The target is an HPt domain-containing protein from Rhodobacterales, or possibly one domain of it: MIDWTRVADLHDEIGEAGFNEVVEVFVQEMDSIVAQLRDAPEPHQLEMTLHALRGGLLNLGFTHVSALCQQGEALAAKGHPDQVDTRSIVQGYDAACQIFLSEVAQRLGHKASAG

The starting design is a helical minibinder of 93 residues: SLEDIKELTKRIKERLSKVDNPPTRRGLKILDKVEKVIADPGRNAELLEPAAQLIYHFASIAASDDNNGGLSKRDVSATFALGLLLKRLVRKR

Predicted complex (target, then binder):
């Protein structure tokens, strides 16, 4: 689930052009971090990777995936990085990002039924 | 654009200045550094990425805290966006 109120507040703050730039960079940054999880993540770096991902995701309202990251971060911090369910985090991000990109125009008050 | 980044920085600074607590004081110190760096990004090119990382990290920690570390959600989100825009500026150098 995405906190669309937070997304809308940001859009209002920086305008449509600024918002589109932010979304572009956000996706690039998050995709880069998530790629580290897809490509056989290094267990000793997993806590830092999930921490970085969690912070970024929260700021754009990706609350569900951020909670998954928090759970994995805590597990890695306790010395169990090999038990982190990275597949669920990656799949959750991919789904949330697809929902975000497909719905953001509707959620920001275009009101048109996209079908 | 650089002018949009400068205006956003100034606007966030003005809003944080209205509340005096540890998170706003820390945010204002970071924003002062950002403002100096973006005044001449060509001359300050080596400082752009550290400044972007500082403000990005600050906003990420605040977002993770209950009650956003004493900052409004609007201010935290705007500060995060500033960090991303600065990262884009670094990449375009």
């Amino acid at each position: 689930m995405i906190d669309w109120t937070r997304v809308a507040d940001l859009h209002d703050e920086i305008g449509e052009a600024g918002f589109n730039e932010v979304v572009e960079v956000f996706v690039q940054e998050m995709d880069s971090i998530v790629a580290q999880l897809r490509d056989a993540p290094e267990p000793h770096q997993l806590e830092m990777t999930l921490h970085a991902l969690r912070g970024g995701l929260l700021n754009l309202g990706f609350t569900h995936v951020s909670a998954l990251c928090q759970q994995g971060e805590a597990l890695a911090a306790k010395g169990h990085p090999d038990q982190v369910d990275t597949r669920s985090i990656v799949q959750g991000y991919d789904a949330a990002c697809q929902i975000f990109l497909s719905e953001v125009a509707q959620r920001l008050g275009h009101k048109a039924s996209a079908g | 654009s650089l002018e949009d980044i400068k205006e956003l920085t100034k606007r966030i600074k003005e809003r944080l200045s209205k509340v005096d607590n540890p998170p706003t004081r820390r945010g204002l110190k970071i924003l002062d550094k950002v403002e100096k760096v973006i005044a001449d990004p060509g001359r300050n090119a080596e400082l752009l990425e550290p400044a972007a990382q500082l403000i990005y990290h600050f906003a990420s920690i605040a977002a993770s805290d209950d009650n956003n570390g004493g900052l409004s959600k609007r201010d935290v989100s705007a500060t995060f966006a500033l960090g991303l825009l600065l990262k884009r500026l670094v990449r375009k150098r």

The site is a helical surface of the target. Its nonpolar middle includes Leu10, Ile14, Val22, Val25, Phe26 and Leu60, bordered by acidic Glu13, Glu21, Glu24 and Glu29, with Gly55, Gly56 and Asn59 alongside. The binder lays helix 4 across the middle, while helix 1 meets Glu13 and helix 3 meets the glycine stretch. Nothing here has been assayed: all structures and effects on binding are a model's predictions. Each variant is built on, and compared with, the best design so far, called the reference.

The first variant is Ala59→Leu/Leu84→His/Arg91→Met. The binder's Ala59 makes a backbone hydrogen bond to target Asn59, Leu84 rests on target Val25 and Phe26, and Arg91 engages target Gln28 and Glu29. The predicted effect is to reduce binding sharply. Leu59 and Met91 hold no lasting contact, and His84 brings a polar ring against target Val22, Val25 and Phe26. Lost polar bonds and a mismatch with the nonpolar surface could both contribute.

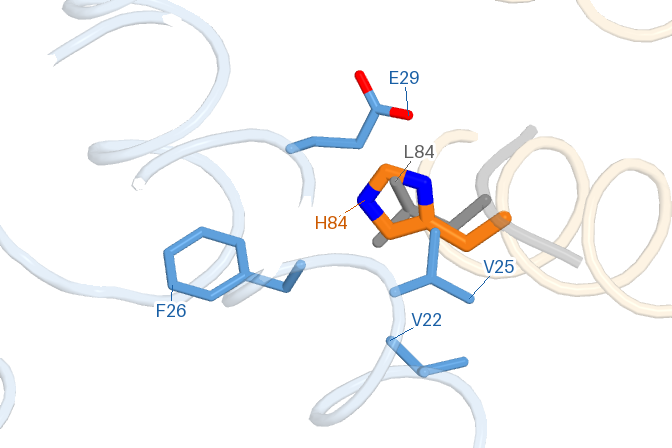
Leu84→His by target Val22, Val25 and Phe26, with the old side chain gray, the new one orange and target residues blue. Throughout, dashed lines are the polar contacts of just the one model drawn; the description keeps to bonds found in a majority of the models.

Next comes Leu8→Met/Leu85→Ile. Leu8 in helix 1 touches target Glu13 and Ile14, and Leu85 in helix 4 touches target Glu21 and Val22. This is likely a much poorer binder than the reference. Met8 keeps only Ile14, while Ile85 keeps both neighbors, so the contacts hardly explain so large a drop.

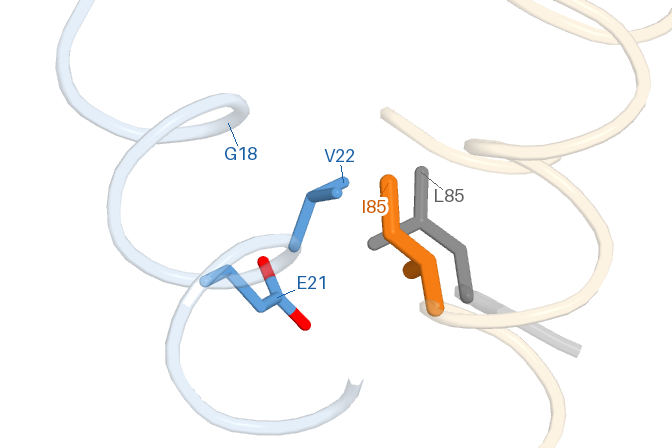
Leu85→Ile beside target Gly18, Glu21 and Val22.

Leu84→Ile/Arg88→Tyr changes the leucine over target Val25 and Phe26, along with an arginine that lies across target Glu21 and Val25 and forms a salt bridge with Glu24. The variant looks like a worse binder in the model. Ile84 touches Val22 and Val25 but misses Phe26, and Tyr88 preserves the packing without the salt bridge. Either loss may matter.

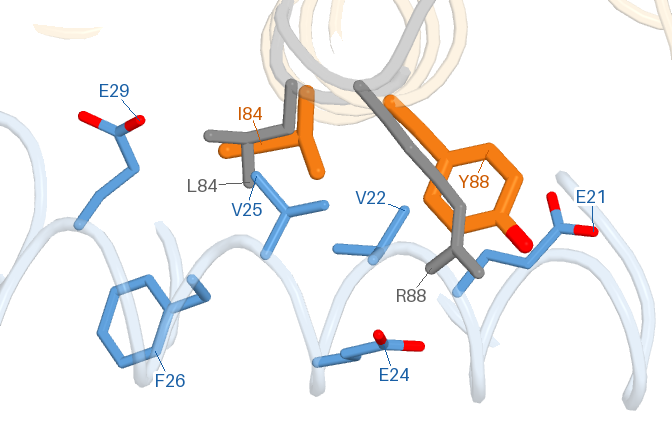
Leu84→Ile/Arg88→Tyr near target Glu24, Val25 and Phe26.

In Arg11→His/Phe80→Tyr/Leu85→Arg, the outgoing Arg11 binds both the backbone and the carboxylate of target Glu13. Phe80 sits among target Phe26, Gly56, Asn59 and Leu60, and Leu85 against Glu21 and Val22. Together the edits lower predicted binding. His11 only grazes Glu13, Tyr80 keeps the same neighbors, and Arg85 gains a salt bridge to Glu21. That gain may not repay the weakened hold on Glu13 or the cost of burying a tyrosine hydroxyl.

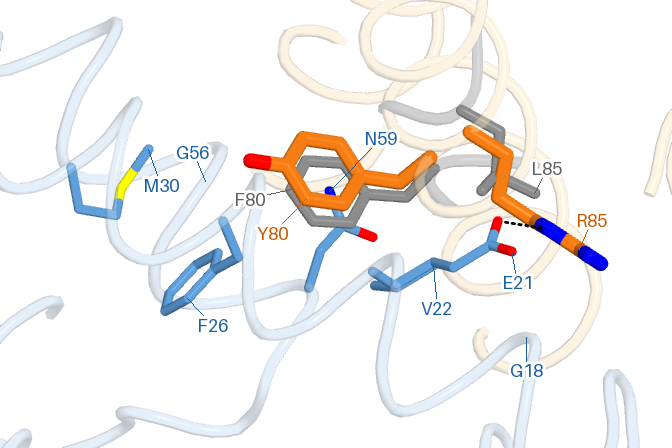
Phe80→Tyr/Leu85→Arg with target Glu21, Val22, Phe26 and Asn59.

Arg15→Phe/Ser60→Ala/Arg88→Glu replaces the arginines paired with target Glu13 and Glu24, plus a helix 3 serine lying on target Gly55. A poorer binder than the reference is expected. Ala60 still meets Gly55, but Phe15 has no stable partner and Glu88 retains only Val25. The salt bridge from binder Arg91 to target Glu29 also goes, although binder Lys87 forms one instead. Trading positive charge for negative probably suits this acidic border badly.

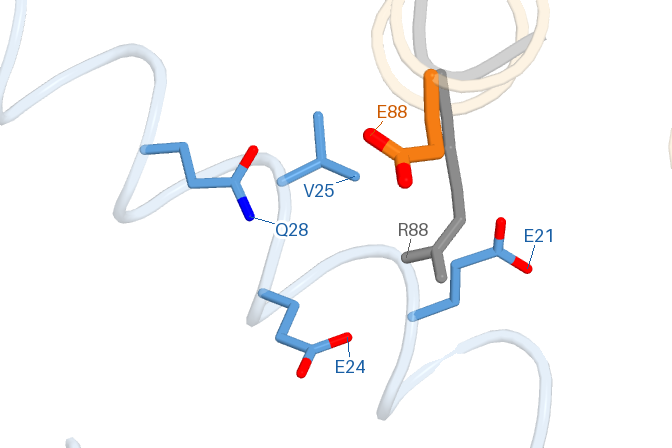
Arg88→Glu near target Glu21, Glu24 and Val25.

Leu16→Phe/His57→Asn alters residues in helices 1 and 3, neither in steady contact with the target. The model ranks this as a better binder, and it becomes the reference. The new side chains also stay off the target, but binder Ser77 gains a hydrogen bond involving the backbone at target Asn59. The benefit may be indirect, through how the binder's helices settle, and cannot be assigned to either edit alone.

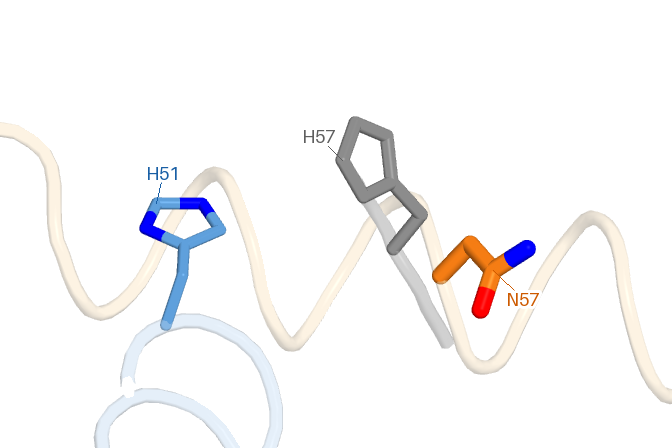
His57→Asn with target His51.

Phe80→Asn/Leu85→Tyr exchanges the ring nestled among target Phe26, Gly56, Asn59 and Leu60, and the leucine on target Glu21 and Val22. Computed binding falls steeply. Asn80 hydrogen-bonds to Asn59 but abandons the rest of the pocket, and Tyr85 shifts to Gly18 and Val22. Binder Ala59 and Ser77 also lose their bonds to Asn59. A small polar side chain seems a poor substitute for a buried ring, though Tyr85 may share the blame.

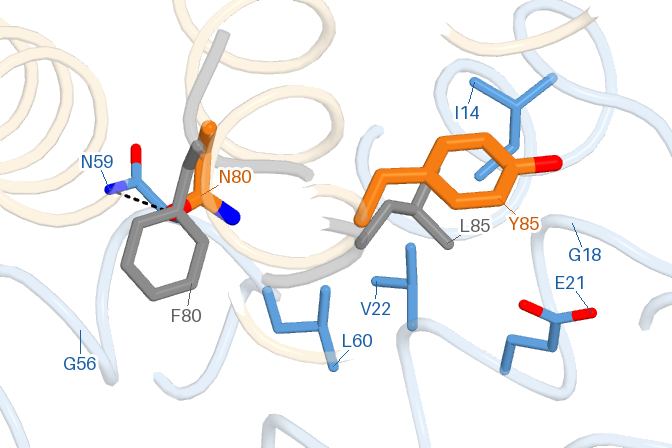
Phe80→Asn/Leu85→Tyr near target Gly18, Val22, Asn59 and Leu60.

Arg74→Lys edits a helix 4 residue that leans on target Glu13 and forms a salt bridge with it. Predicted binding is about on par with the reference, which stays in place. Lys74 rests against target Asp9 and gives up the bridge. That pairing appears dispensable, perhaps because binder Arg11 and Arg15 already serve Glu13.

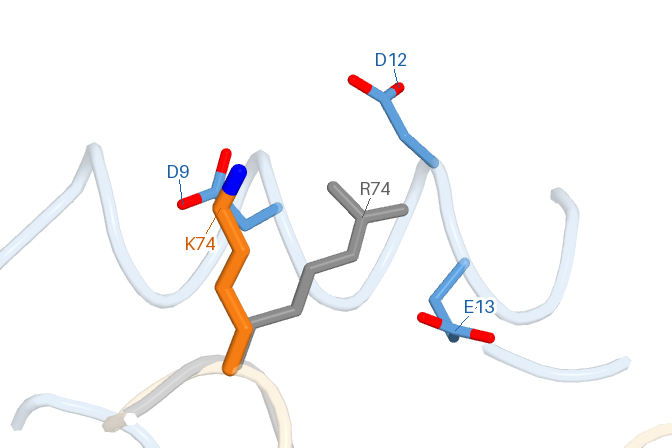
Arg74→Lys beside target Asp9, Asp12 and Glu13.

Ser60→Tyr/Ile61→Val/Ala63→Phe reworks helix 3. Ser60 lies on target Gly55, Ile61 brushes His51, and Ala63 skims Arg6, Gly55, Leu58 and Asn59. The variant looks far weaker in the prediction. Tyr60 reaches target Ala52 as well as Gly55, Val61 changes little, and Phe63 finds no steady contact. The backbone bond from binder Ala59 to target Asn59 disappears, suggesting that the bulky rings push helix 3 out of position.

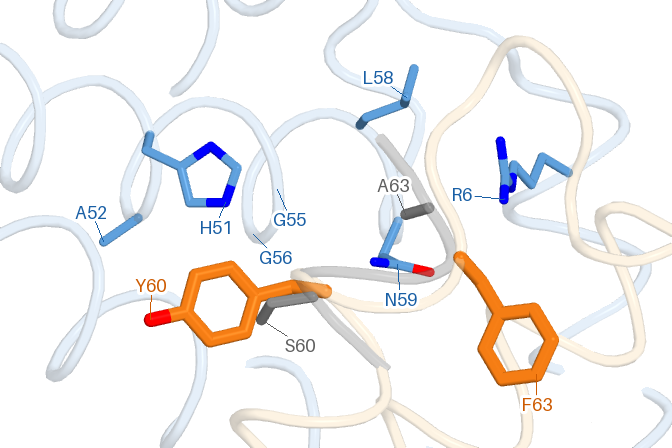
Ser60→Tyr/Ala63→Phe facing target Ala52, Gly55, Leu58 and Asn59.

Lys87→His replaces a helix 4 lysine lying against target Glu29. This edit alone greatly reduces modelled binding. His87 scarcely reaches Glu29, and farther along the helix, binder Ser77 loses its bonding to target Asn59 and Ala81 slips off target Leu10. Histidine is shorter and mostly uncharged, so lysine's reach and charge may help seat the whole helix.

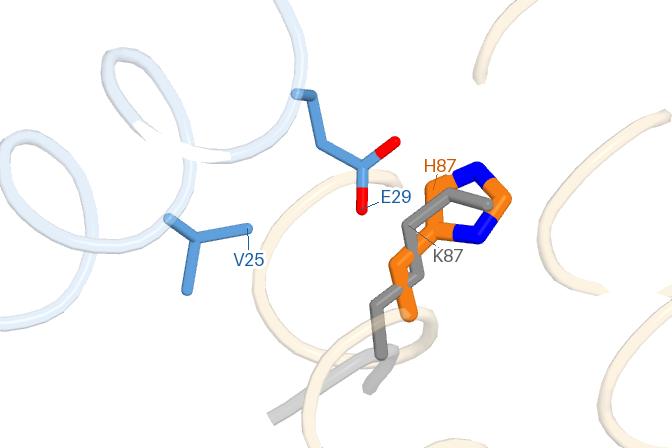
Lys87→His near target Val25 and Glu29.

Ser60→Val changes only the serine over target Gly55. The result is likely a better binder, and the edit is carried forward. Val60 has the same partner, so the gain presumably comes from a closer fit. Glycine leaves the target's backbone exposed, and a compact nonpolar group can cover it. Alanine may be too small and tyrosine too large for this job, though both came with other edits.

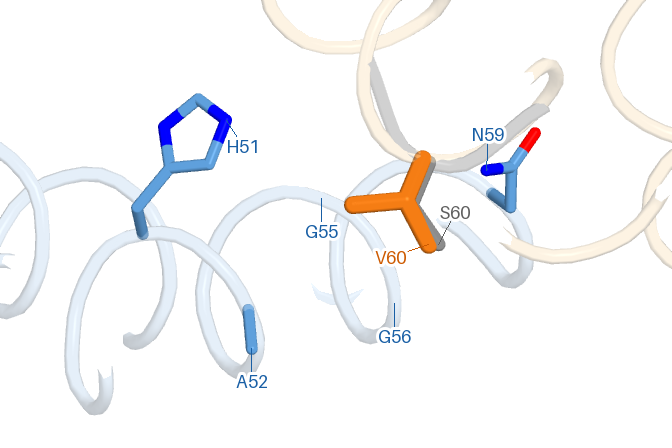
Ser60→Val over target Gly55, with Ala52 and Gly56 nearby.

Ala59→Gln/Leu84→Ala revisits the alanine whose backbone bonds to target Asn59 and the leucine on target Val25 and Phe26. The model sees a much worse binder. Gln59 still hydrogen-bonds to Asn59, but Ala84 touches Val22 and Val25 without reaching Phe26, and binder Phe80 shifts from target Gly56 toward Val22. Shrinking position 84 plausibly leaves a gap that disturbs its neighbors.

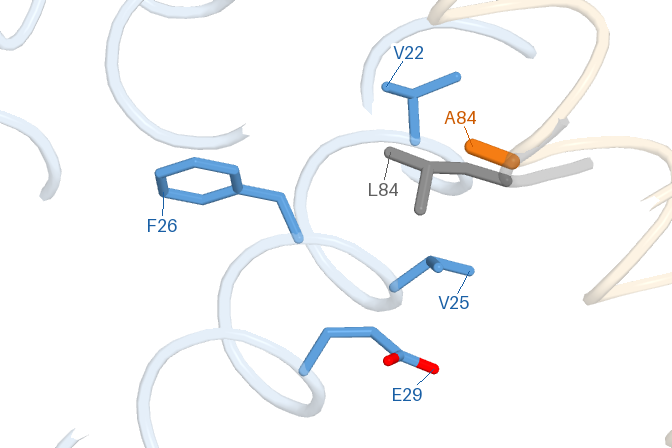
Leu84→Ala with target Val22, Val25 and Phe26.

Leu84→Val edits that same contact with target Val25 and Phe26 by itself. Predicted binding drops heavily. Like isoleucine and alanine, valine meets Val22 and Val25 but misses Phe26. Binder Ala81 also loses target Leu10, and Lys87 loses target Glu29. Since histidine did reach Phe26 in a variant that also fared badly, the position seems to need both leucine's reach and its nonpolar character.

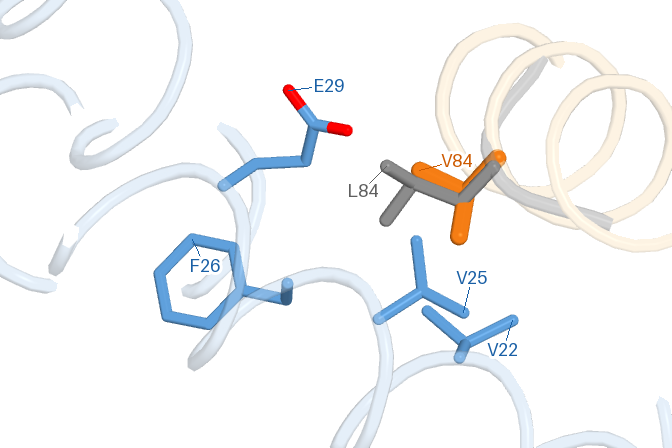
Leu84→Val beside target Val22, Val25 and Phe26.

Asn21→Thr/Ser64→Val/Val90→Ala spans a binder loop, helix 3 and helix 4. Asn21 and Val90 have no regular target contact, while Ser64 lightly touches target His51, Arg54, Gly55 and Leu58. This is likely a stronger binder, and it becomes the reference. Val64 now rests on Arg54, Thr21 and Ala90 stay clear, and binder Arg91 loses its hydrogen bond to target Gln28. Valine against the nonpolar stem of an arginine is a plausible source of the gain, but it is not tested alone.

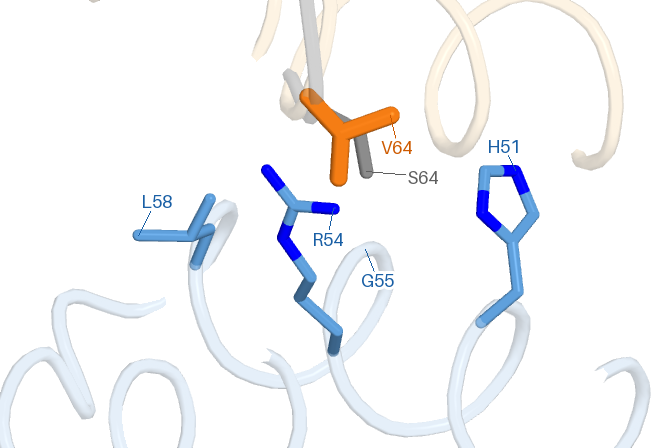
Ser64→Val near target His51, Arg54, Gly55 and Leu58.

Thr21→Asn/Val60→Ser/Val64→Ser restores starting residues at the loop and at the valines covering target Gly55 and Arg54. The variant looks much worse in the model. Ser60 still meets Gly55, Ser64 only skims Arg54 and Leu58, and Asn21 stays off the target. Binder Arg88 also loses a salt bridge that the reference makes with target Glu21. The result supports nonpolar packing along helix 3, without separating it from the loop edit.

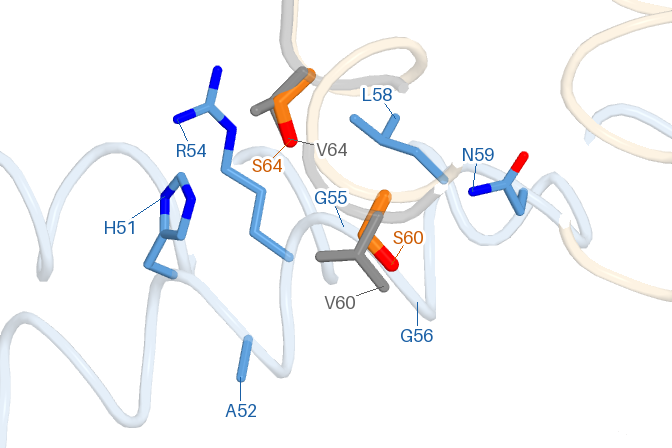
Val60→Ser/Val64→Ser facing target Arg54, Gly55 and Leu58.

In Arg74→Lys/Arg91→Asn, the outgoing Arg74 touches target Asp9 and pairs with Glu13, while Arg91 pairs with target Glu29. The edits leave predicted binding roughly as it was and are not kept. Lys74 retains only Asp9, Asn91 makes no lasting contact, and binder Arg88 again loses its bridge to target Glu21. These peripheral salt bridges seem to add little, perhaps because water competes for them. The first variant's large drop is therefore unlikely to stem just from losing Arg91.

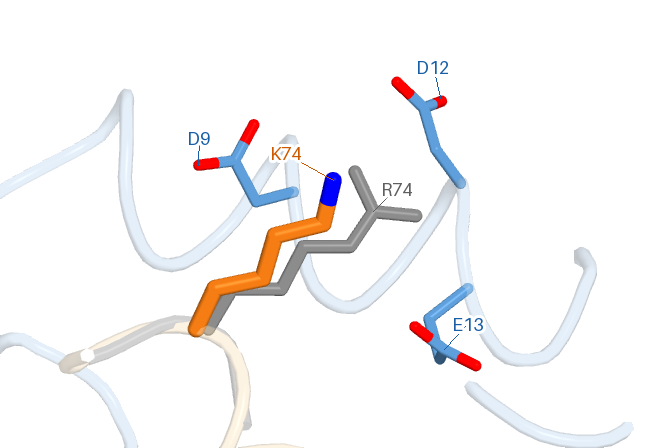
Arg74→Lys with target Asp9, Asp12 and Glu13.

Ala63→Val/Ser77→Lys enlarges the alanine skimming target Arg6, Gly55, Leu58 and Asn59, and the serine that hydrogen-bonds to target Arg6 and the Asn59 backbone. A far poorer binder is predicted. Val63 sits against Gly55, Leu58 and Asn59. Lys77 gains a salt bridge to target Asp9, but gives up the serine's bonds and puts positive charge beside Arg6. Binder Phe80 also loses target Leu60. Repulsion and crowding may outweigh the added contacts.

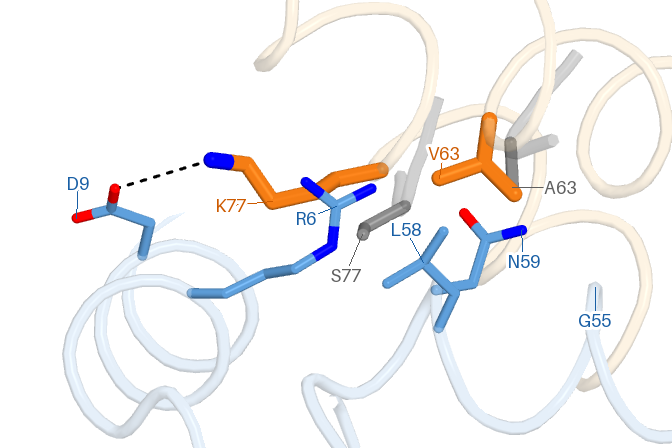
Ala63→Val/Ser77→Lys near target Arg6, Asp9, Leu58 and Asn59.

Lys73→Gln/Ala81→Arg replaces a helix 4 lysine that contacts target Arg6 through packing and a backbone hydrogen bond, and an alanine tucked against target Leu10 and Val22. Modelled binding is much weaker. Gln73 keeps only the packing. Arg81 lies on Leu10 and Ile14 and pairs with target Glu13, while binder Arg15 and Ala78 lose Glu13 and Phe80 loses target Leu60. The long arginine probably crowds a tight spot and displaces an existing salt bridge.

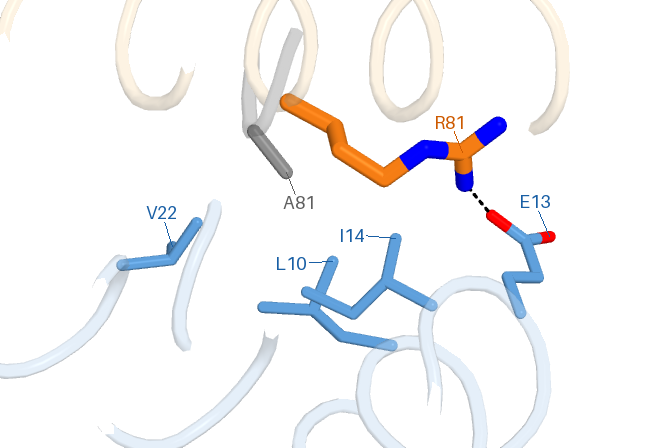
Ala81→Arg among target Leu10, Glu13, Ile14 and Val22.

The best design overall carries Leu16→Phe/Asn21→Thr/His57→Asn/Ser60→Val/Ser64→Val/Val90→Ala. It has a confidently modelled interface and is predicted to bind far better than the start: SLEDIKELTKRIKERFSKVDTPPTRRGLKILDKVEKVIADPGRNAELLEPAAQLIYNFAVIAAVDDNNGGLSKRDVSATFALGLLLKRLARKR

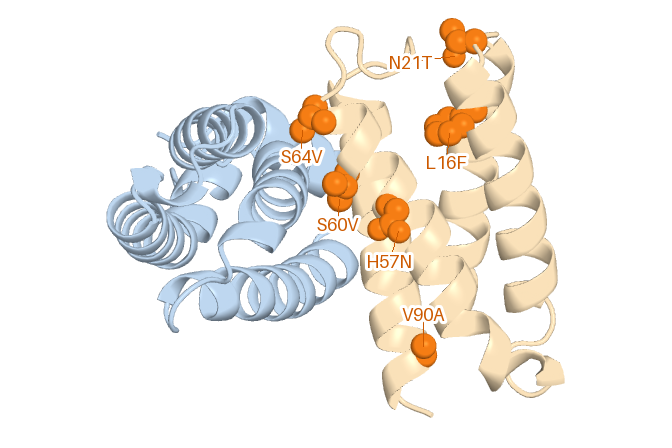
The final complex, with the target pale blue, the binder pale orange and side chains that differ from the start as orange spheres.

Against this target, the predictions favor a closely fitted nonpolar core on binder helix 4: Phe80 in the pocket by target Phe26 and Leu60, small Ala81 against Leu10 and Val22, Leu84 reaching Val25 and Phe26, and Leu85 on Val22. On helix 3 they favor compact nonpolar side chains, with Val60 over target Gly55 and, less certainly, Val64 against Arg54.

Around that core, they favor binder Ala59 and Ser77 hydrogen-bonding to target Asn59, and long positive side chains at the acidic border: Arg11 and Arg15 for target Glu13, Arg88 for Glu24, and Lys87 for Glu29. The salt bridges from Arg74 and Arg91 look optional. The evidence for Val60, Leu84 and Lys87 is firmest, since it comes from single edits.

The predictions argue against shortened or polar side chains in the core, bulky rings facing the target's glycines, negative charge beside its glutamates, and a lysine at binder position 77 next to its Arg6. Added contacts tend not to pay when they displace ones that already fit.